# Side-chain choices in a minibinder for a G-D-S-L family lipolytic protein

Target, a G-D-S-L family lipolytic protein: MKHLFLFLLTLVAFPFSYAQQAPFQDEINQFKQQDEQHFPPKNAILFVGSSSFRMWNDVQSYFPGYTIINRGFGGSTLPDVIRYAPDIIFPYHPKQIVIYCGDNDLASSDTVTAKTVFERFKTLFTMIRQKQPNVSVVFVAIKPSPSREQLMPKMKQANILIQQFLKTKPHTAFADVFTPMLNDAGKPRKELFREDMLHMKPAGYAIWQKALQPYLLK

Starting minibinder, 69 residues: SIKLRLMKMRLDDLIWLVKFLQKDNKDHAGEEGEEDRKALLKILIQYRKDSKKAVAEQKKKVAAEEAAQ

Structure prediction before any mutation:
Amino acid sequence: MKHLFLFLLTLVAFPFSYAQQAPFQDEINQFKQQDEQHFPPKNAILFVGSSSFRMWNDVQSYFPGYTIINRGFGGSTLPDVIRYAPDIIFPYHPKQIVIYCGDNDLASSDTVTAKTVFERFKTLFTMIRQKQPNVSVVFVAIKPSPSREQLMPKMKQANILIQQFLKTKPHTAFADVFTPMLNDAGKPRKELFREDMLHMKPAGYAIWQKALQPYLLK
Amino acid sequence: SIKLRLMKMRLDDLIWLVKFLQKDNKDHAGEEGEEDRKALLKILIQYRKDSKKAVAEQKKKVAAEEAAQ
Repeated sequence: MKHLFLFLLTLVAFPFSYAQQAPFQDEINQFKQQDEQHFPPKNAILFVGSSSFRMWNDVQSYFPGYTIINRGFGGSTLPDVIRYAPDIIFPYHPKQIVIYCGDNDLASSDTVTAKTVFERFKTLFTMIRQKQPNVSVVFVAIKPSPSREQLMPKMKQANILIQQFLKTKPHTAFADVFTPMLNDAGKPRKELFREDMLHMKPAGYAIWQKALQPYLLK
Repeated sequence: SIKLRLMKMRLDDLIWLVKFLQKDNKDHAGEEGEEDRKALLKILIQYRKDSKKAVAEQKKKVAAEEAAQ
């Protein structure tokens, strides 16, 4: 009786995963809907990556005279950017791709190393260059956020690996936002961040503006 | 239909991406990051399958609309 009741309950209450949508699919669908109504200009500068870009709603006002497409989404990882490249990178045929991604990768698990982030970035870079062989690629350094201070050794190492790799490739740049976001003690400058100590205030974006400006193509 | 054409273009890019990663995984088999690359490829194969289904559904809708005219 007891075993039969548990068996019937197990059959009735079978927990099938109904995660029908992939992570971030709703945000990607919103971009697709926007594109159907008003497709962005081709040959623009594409900003792609995680929430630091997604939350930079006024990025265009920081770079007057440039045409910027912002496709930052959620707390995305490099695998998420790779997965959605057909939706949010390739269709725009950008002249320049500015990437901010990798800190969510490090935050996702202790088993994610700087080398893991670097290998993921190389995969993204290689597929971008297979699709657009001469496209300009700028990587924005993984920022030293106060809420993720424990990850700073991995962030530094990933930034070094990616910077060294990009030096070997044509039409690339590394925008160092990491160094100017540190105080004299080598700790994250908390005043640049919102109350979550992860996302930036305008003062943080002013640092990113200065770091990026020399590399943006007109 | 413009919608169907855009969906097909994105599906073509996804087909290419799966082929790219299949080759990349084979060329770098046994190297660091292999399991991470395999997991990503598995996700992308499912996304391609779902995208093929979505394109097929849209083709049926367009055909039904044209036949009703």

The target site is largely helical, with nonpolar Ile82, Pro86 and Met127 alongside positively charged Arg83, Lys115 and Lys131. The binder meets it with Asp13, Trp16, Leu17 and Phe20 from helix 1, Glu32 from a loop, and Leu40, Leu44 and Tyr47 from helix 2. This design is the first running best. All structures and binding effects here are computed, not measured.

## 1. K3R and R37E

Problem: What happens with K3R in helix 1 and the charge reversal R37E in helix 2?

Solution: The pair is predicted to be strongly deleterious and is dropped. Binder Lys3 has no consistent target contact, and Arg37 only grazes target Glu119. Glutamate might repel that acid, but the mutant cannot be placed reliably, and neither mutation is tested alone.

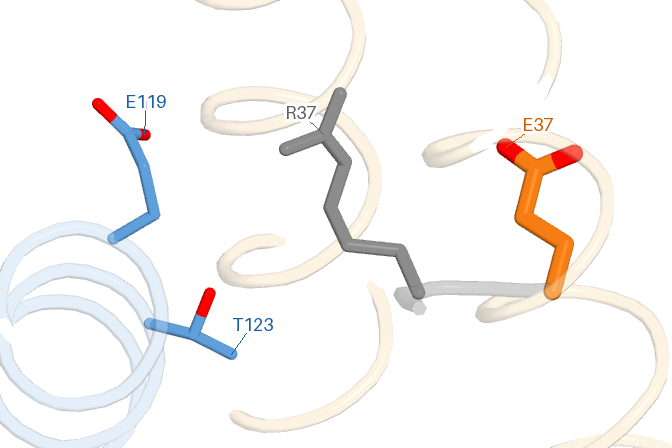
R37E overlaid on the earlier pose, with the old side chain gray, the new one orange, and target Glu119 and Thr123 blue. Only one of the repeated predictions is pictured each time, with dashes for its possible hydrogen bonds; some don't hold up in repeat predictions, and the text doesn't count them.

## 2. K3D and D36T

Problem: K3D adds an acid to helix 1, while D36T removes one from helix 2. What follows?

Solution: The predicted effect is strongly negative, so the starting design stays. Binder Lys3 lacks a steady partner, and Asp36 just brushes target Thr116. These sparse contacts do not explain the result, and the mutant's binding mode is uncertain.

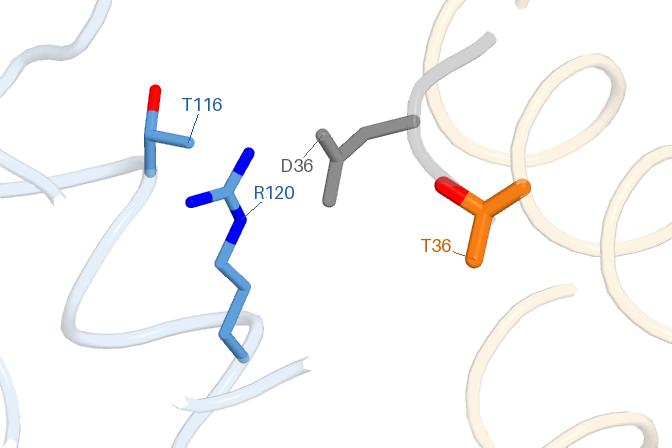
D36T overlaid on the earlier pose, with target Thr116 and Arg120.

## 3. W16F

Problem: How does a smaller aromatic side chain, W16F, fare in helix 1?

Solution: It is predicted to impair binding severely and is discarded. Binder Trp16 rests against target Lys131, whereas the mutant has no dependable placement. Phenylalanine may offer too little surface to replace tryptophan's double ring.

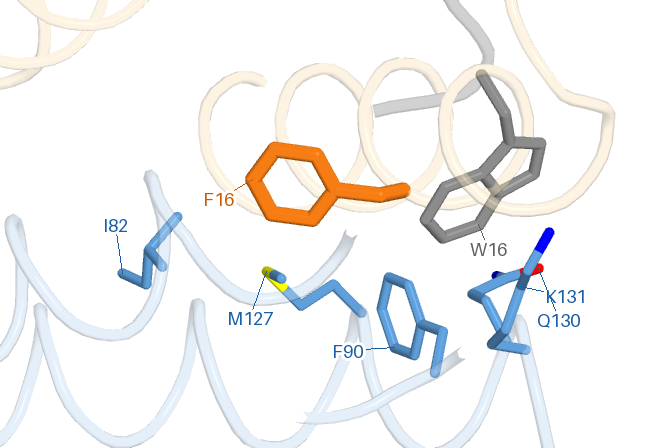
W16F overlaid on the earlier pose, with target Phe90, Met127, Gln130 and Lys131.

## 4. L14I and L17F

Problem: L14I and L17F keep two helix 1 positions nonpolar while changing their shapes. What is the effect?

Solution: This mutant is far less likely to bind, by the model, and is set aside. Binder Leu17 nestles against target Pro86 and Met127, while Leu14 has no regular partner. A rigid ring might crowd that patch, but without a trustworthy mutant complex or separate tests, the cause remains open.

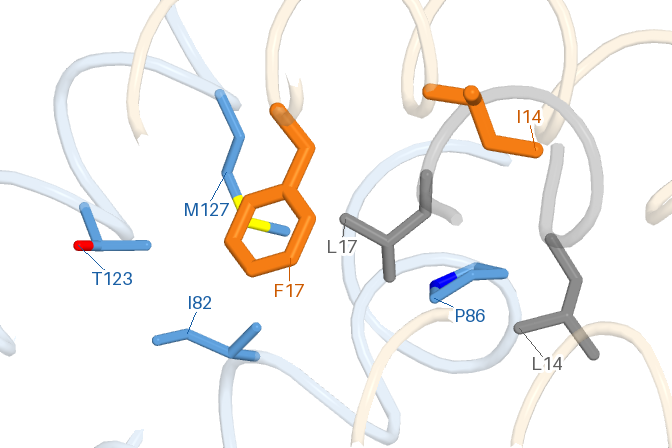
L17F and L14I overlaid on the earlier pose, with target Ile82, Pro86, Thr123 and Met127.

## 5. E32K

Problem: What does reversing a charge in the binder's loop, E32K, do?

Solution: The mutation is predicted to destabilize the complex greatly and is not kept. Binder Glu32 forms a salt bridge with target Lys115. Lysine presumably turns attraction into repulsion, although the mutant's position is unresolved.

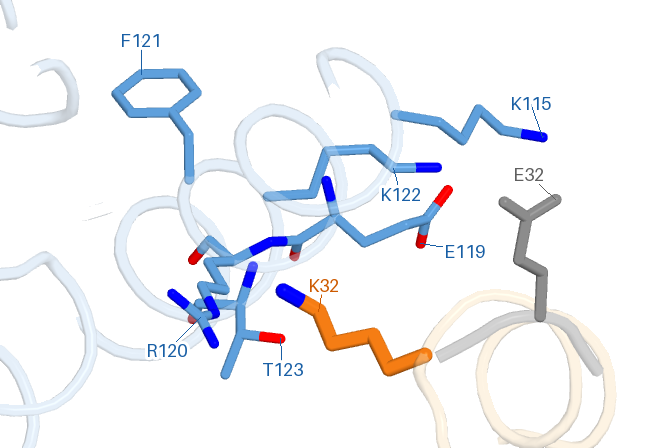
E32K overlaid on the earlier pose, with target Lys115, Glu119 and Arg120.

## 6. Y47S

Problem: Y47S replaces an aromatic side chain in helix 2 with a small polar one. How does binding respond?

Solution: Y47S is predicted to improve binding, and this mutant becomes the running best. Binder Tyr47 lies against target Arg83; serine hydrogen-bonds to it instead, and the binder shifts. Removing the ring may let the helices settle more favorably.

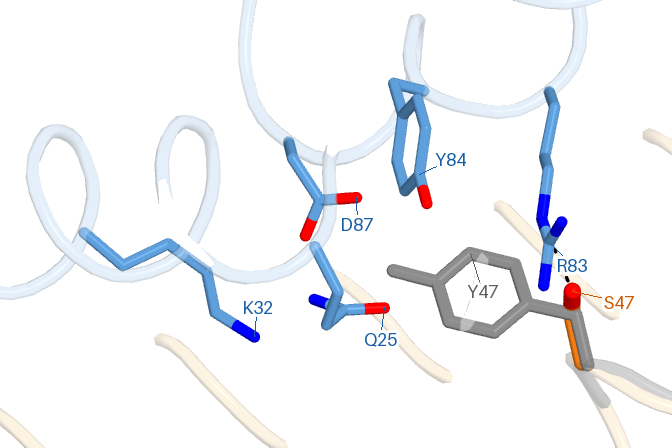
Y47S with target Arg83, Tyr84 and Asp87.

## 7. K3H and W16L

Problem: With Y47S in place, what comes of adding K3H and W16L in helix 1?

Solution: A large negative effect is predicted, leaving the running best unchanged. In the shifted pose, binder Lys3 touches target Glu36, and binder Trp16 spans target Phe90, Met127, Gln130 and Lys131. The mutant finds no convincing position. Leucine probably cannot cover that patch, though K3H may contribute.

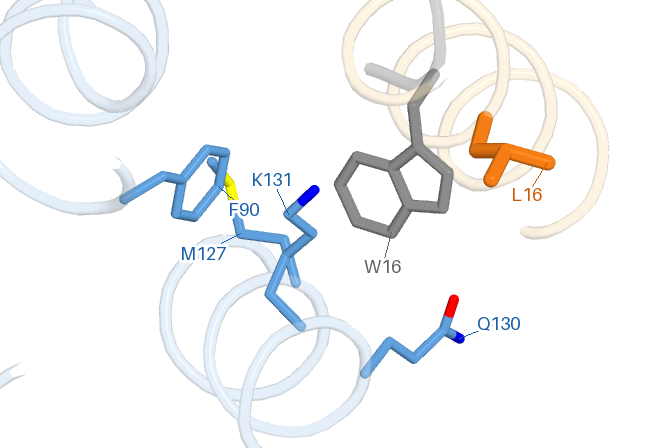
W16L overlaid on the earlier pose, with target Phe90, Met127, Gln130 and Lys131.

## 8. D13N and L21M

Problem: In helix 1, D13N removes a charge and L21M adds flexibility. What is their joint effect?

Solution: The pair is predicted to be beneficial and joins Y47S in the running best. Binder residue 13 stays against target Pro86 and Phe90, trading its salt bridge with Lys131 for a hydrogen bond. Binder Met21 skims target Thr123, as leucine does, and also Ile82. Elsewhere, binder Leu6 gains target Asp35, and binder Met9 gains target Phe39 and Pro91. This broader contact may explain the benefit, which cannot be assigned to either mutation alone.

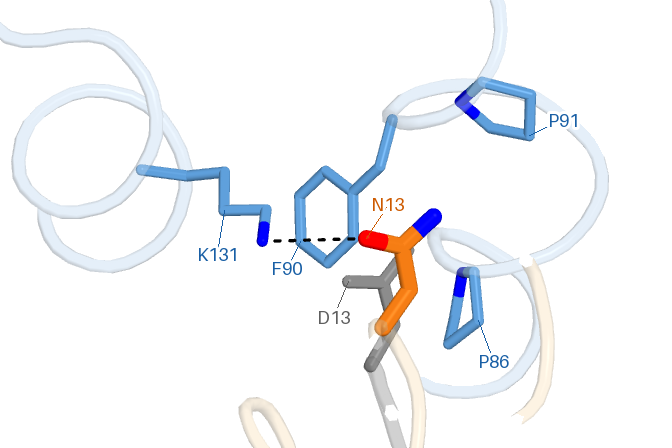
D13N with target Pro86, Phe90, Pro91 and Lys131.

## 9. L6I

Problem: L6I moves a side-chain branch in helix 1. What results?

Solution: The change is predicted to be neutral and is not adopted. Both isomers lie against target Asp35, Glu36 and Phe39, suggesting that either shape fits. New contacts from binder Ile2 to target Glu36 and binder Arg10 to target Pro86 bring no clear advantage.

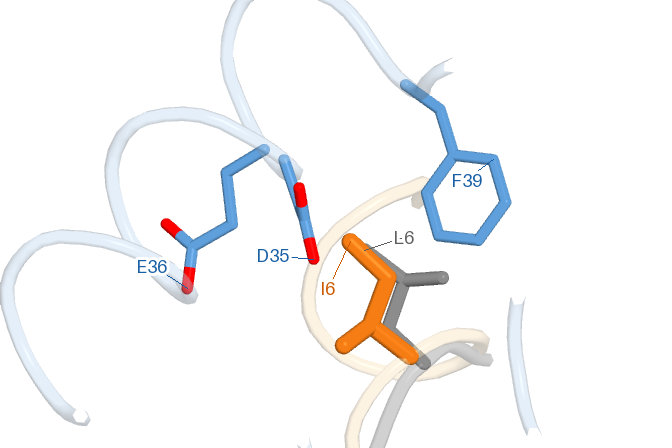
L6I with target Asp35, Glu36 and Phe39.

## 10. I43E

Problem: How does I43E, which puts an acid at a nonpolar helix 2 position, fare?

Solution: Predicted binding is about the same, so the running best stands. Binder Ile43 leans on target Arg83, while glutamate forms a salt bridge with it, and binder Leu40 gains target Pro79. Arginine offers both a hydrocarbon stem and a charged tip, so one interaction may substitute for the other.

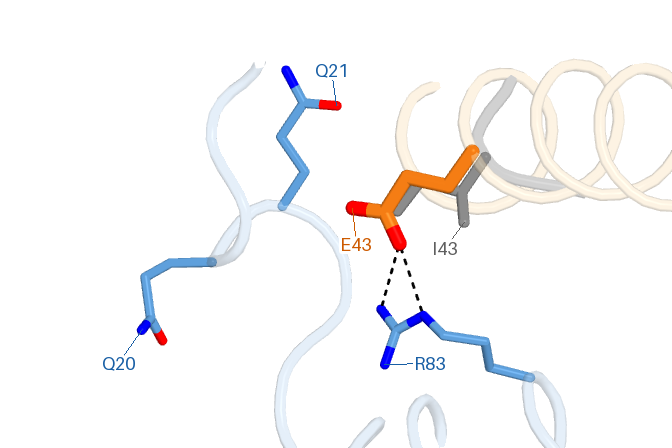
I43E with target Gln20, Gln21 and Arg83.

## 11. W16A

Problem: What happens when W16A leaves a methyl side chain at this helix 1 position?

Solution: W16A is predicted to be highly deleterious and is rejected. Alanine keeps none of tryptophan's contacts with target Phe90, Met127, Gln130 and Lys131. The binder moves: its Met21 reaches target Met127, but its Leu17 and Leu40 lose target Ile82 and Arg83, respectively. The large ring appears to anchor the pose.

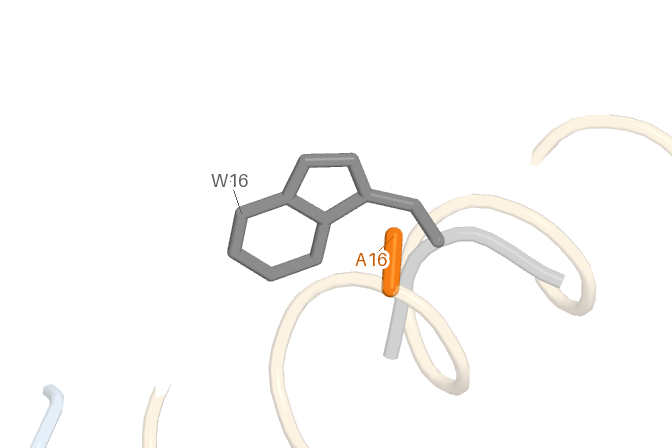
W16A, with the earlier binder overlaid on the new pose.

## 12. M21R

Problem: M21R brings a positive charge to helix 1. What is the outcome?

Solution: By the model, the mutant is much less likely to bind, so methionine stays. Binder Met21 lightly contacts target Ile82 and Thr123; arginine grazes only Ile82. The binder shifts, gaining hydrogen bonds to the target backbone but losing contacts that include its Asp36 salt bridge to target Arg120 and its Leu14 contact with target Pro86. A long, charged side chain may be hard to accommodate beside this nonpolar patch.

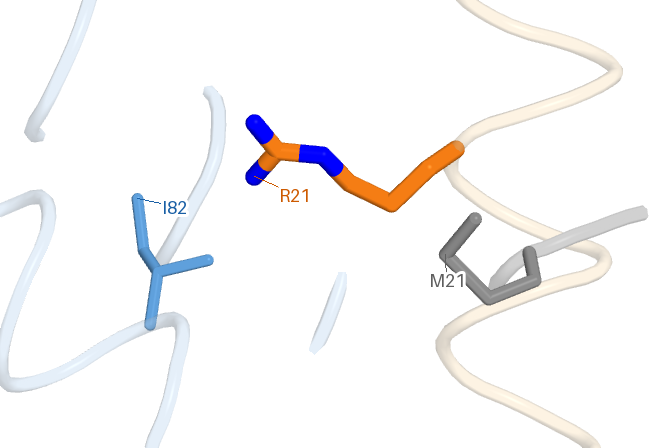
M21R with target Ile82, the earlier binder overlaid on the new pose.

## 13. W16D and M21H

Problem: W16D and M21H make helix 1 more polar. How does the complex respond?

Solution: Together they are predicted to destabilize it sharply, and neither is retained. Binder Asp16 forms a salt bridge with target Lys131 in place of tryptophan's broad contact, while binder His21 brushes target Thr123 but no longer Ile82. The pose shifts, and binder Met9, Leu17 and Leu40 lose contacts. The charge pair apparently cannot offset the lost packing, though M21H may share responsibility.

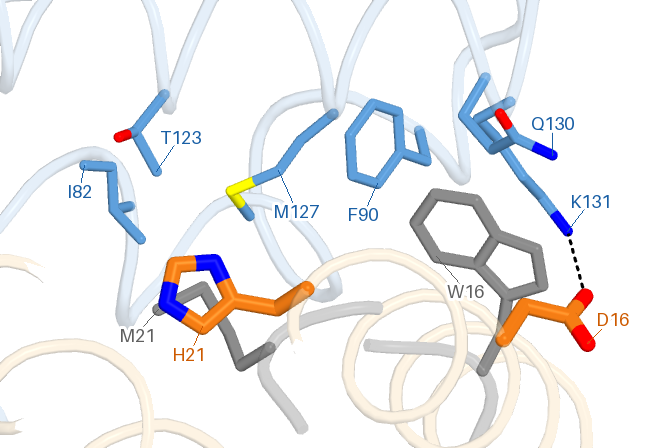
W16D and M21H with target Phe90, Thr123, Met127 and Lys131.

## 14. L40F

Problem: What does a larger nonpolar side chain, L40F, do in helix 2?

Solution: The predicted effect is negligible, and leucine is retained. Phenylalanine keeps leucine's contacts with target Ile82 and Arg83 and adds Pro79. Binder Arg10 and Asn13 gain hydrogen bonds to the target backbone, while binder Met9 loses target Phe39 and binder Asp36 loses target Arg120. These changes may cancel.

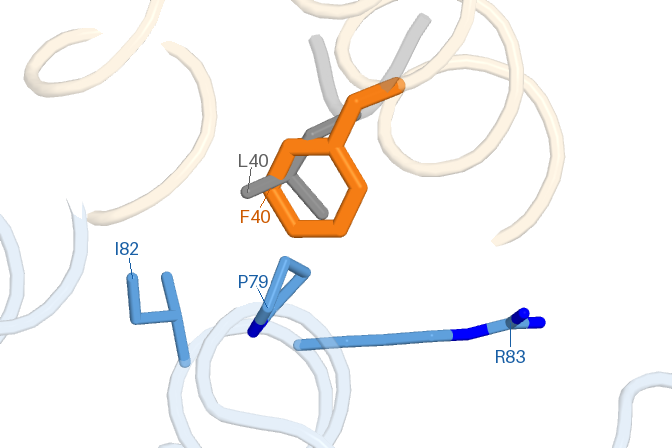
L40F with target Pro79, Ile82 and Arg83.

## 15. N13H and E32I

Problem: What follows from combining N13H in helix 1 with E32I in the loop?

Solution: The combination is predicted to impair binding greatly and is dropped. Binder Asn13 touches target Pro86 and Phe90 and hydrogen-bonds to Lys131, while binder Glu32 hydrogen-bonds to target Thr116. Isoleucine's side chain cannot make that loop bond, which may matter, but the mutant's placement is uncertain and the two effects cannot be separated.

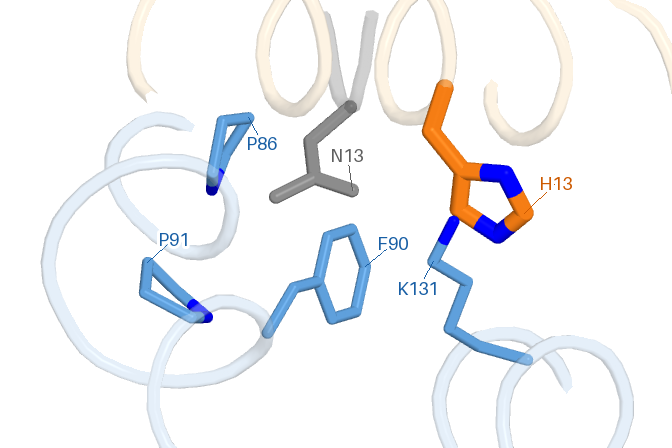
N13H overlaid on the earlier pose, with target Pro86, Phe90, Pro91 and Lys131.

## 16. L40D

Problem: L40D puts a short acid in helix 2. How does it compare with leucine?

Solution: It is predicted to be neutral, and the running best is unchanged. Aspartate exchanges leucine's packing against target Ile82 and Arg83 for a salt bridge with Arg83. Contacts elsewhere rearrange much as with L40F, and binder Leu17 also reaches target Arg83. As with I43E, charge pairing seems to compensate for lost packing.

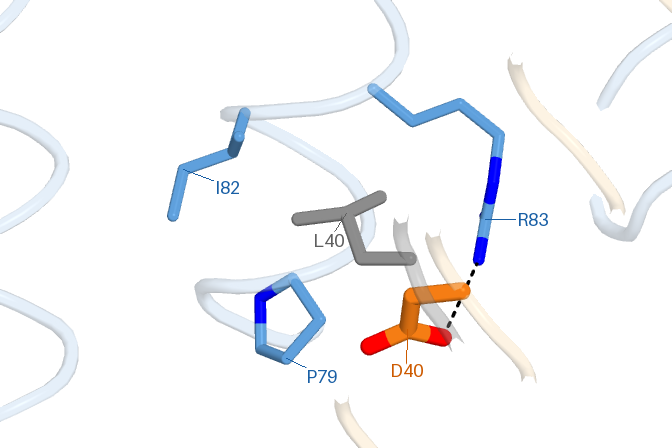
L40D with target Pro79, Ile82 and Arg83.

## 17. N13W and L14Y

Problem: N13W and L14Y place aromatic side chains together in helix 1. What is their effect?

Solution: Little change in binding is predicted, so neither is carried forward. Binder Trp13 covers target Pro86, Phe90, Pro91 and Lys131 but lacks asparagine's hydrogen bond. Binder Tyr14 keeps leucine's contact with target Pro86 and adds hydrogen bonds to target Asp87 and the Arg83 backbone. Meanwhile, binder Leu6 and Met9 lose contacts, perhaps offsetting the local gains.

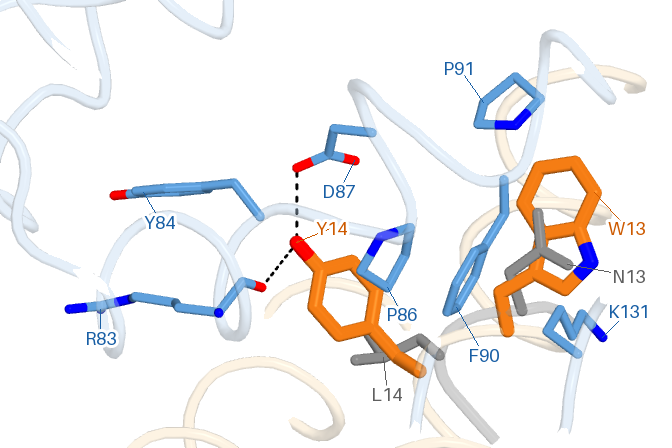
N13W and L14Y with target Arg83, Pro86, Asp87, Phe90, Pro91 and Lys131.

## What the target wants from a binder

The overall best design carries D13N, L21M and Y47S and is predicted to bind far better than the start.

Its sequence: SIKLRLMKMRLDNLIWLVKFMQKDNKDHAGEEGEEDRKALLKILIQSRKDSKKAVAEQKKKVAAEEAAQ

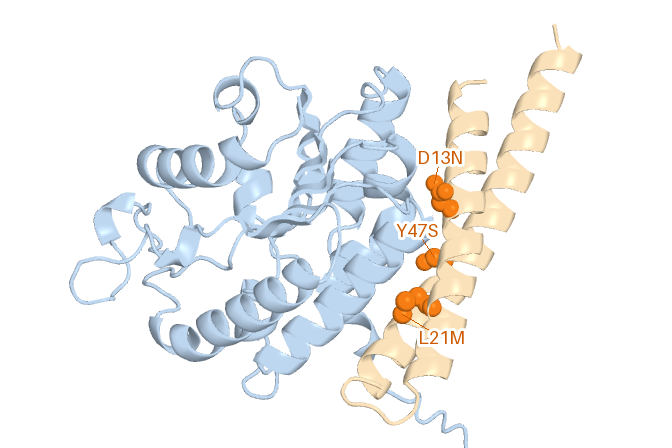
The final complex, with the target pale blue, the binder pale orange, and the D13N, L21M and Y47S side chains as orange spheres.

The predictions favor a nonpolar core on binder helix 1, where Trp16, Leu17 and Phe20 gather around target Met127. Tryptophan at 16 is the clearest preference, since phenylalanine and alanine each carry a large predicted cost. Binder Leu6, Met9 and Asn13 extend the interface across target Phe39, Phe90 and Pro91, while binder Arg10 forms salt bridges with target Asp35 and Asp87. Asparagine at 13 and methionine at 21 are supported as a pair.

Binder Glu32 and Asp36 supply acidic partners for target Thr116 and Arg120. Around target Arg83, the predictions favor serine over tyrosine at binder position 47 and accept either a nonpolar or an acidic side chain at 40 or 43, tested one at a time.

The predictions argue against shrinking binder Trp16, placing arginine at 21, or reversing the charge at 32, the last tested only in the starting design. They also favor judging the whole interface, because contacts gained at one position often come with losses elsewhere.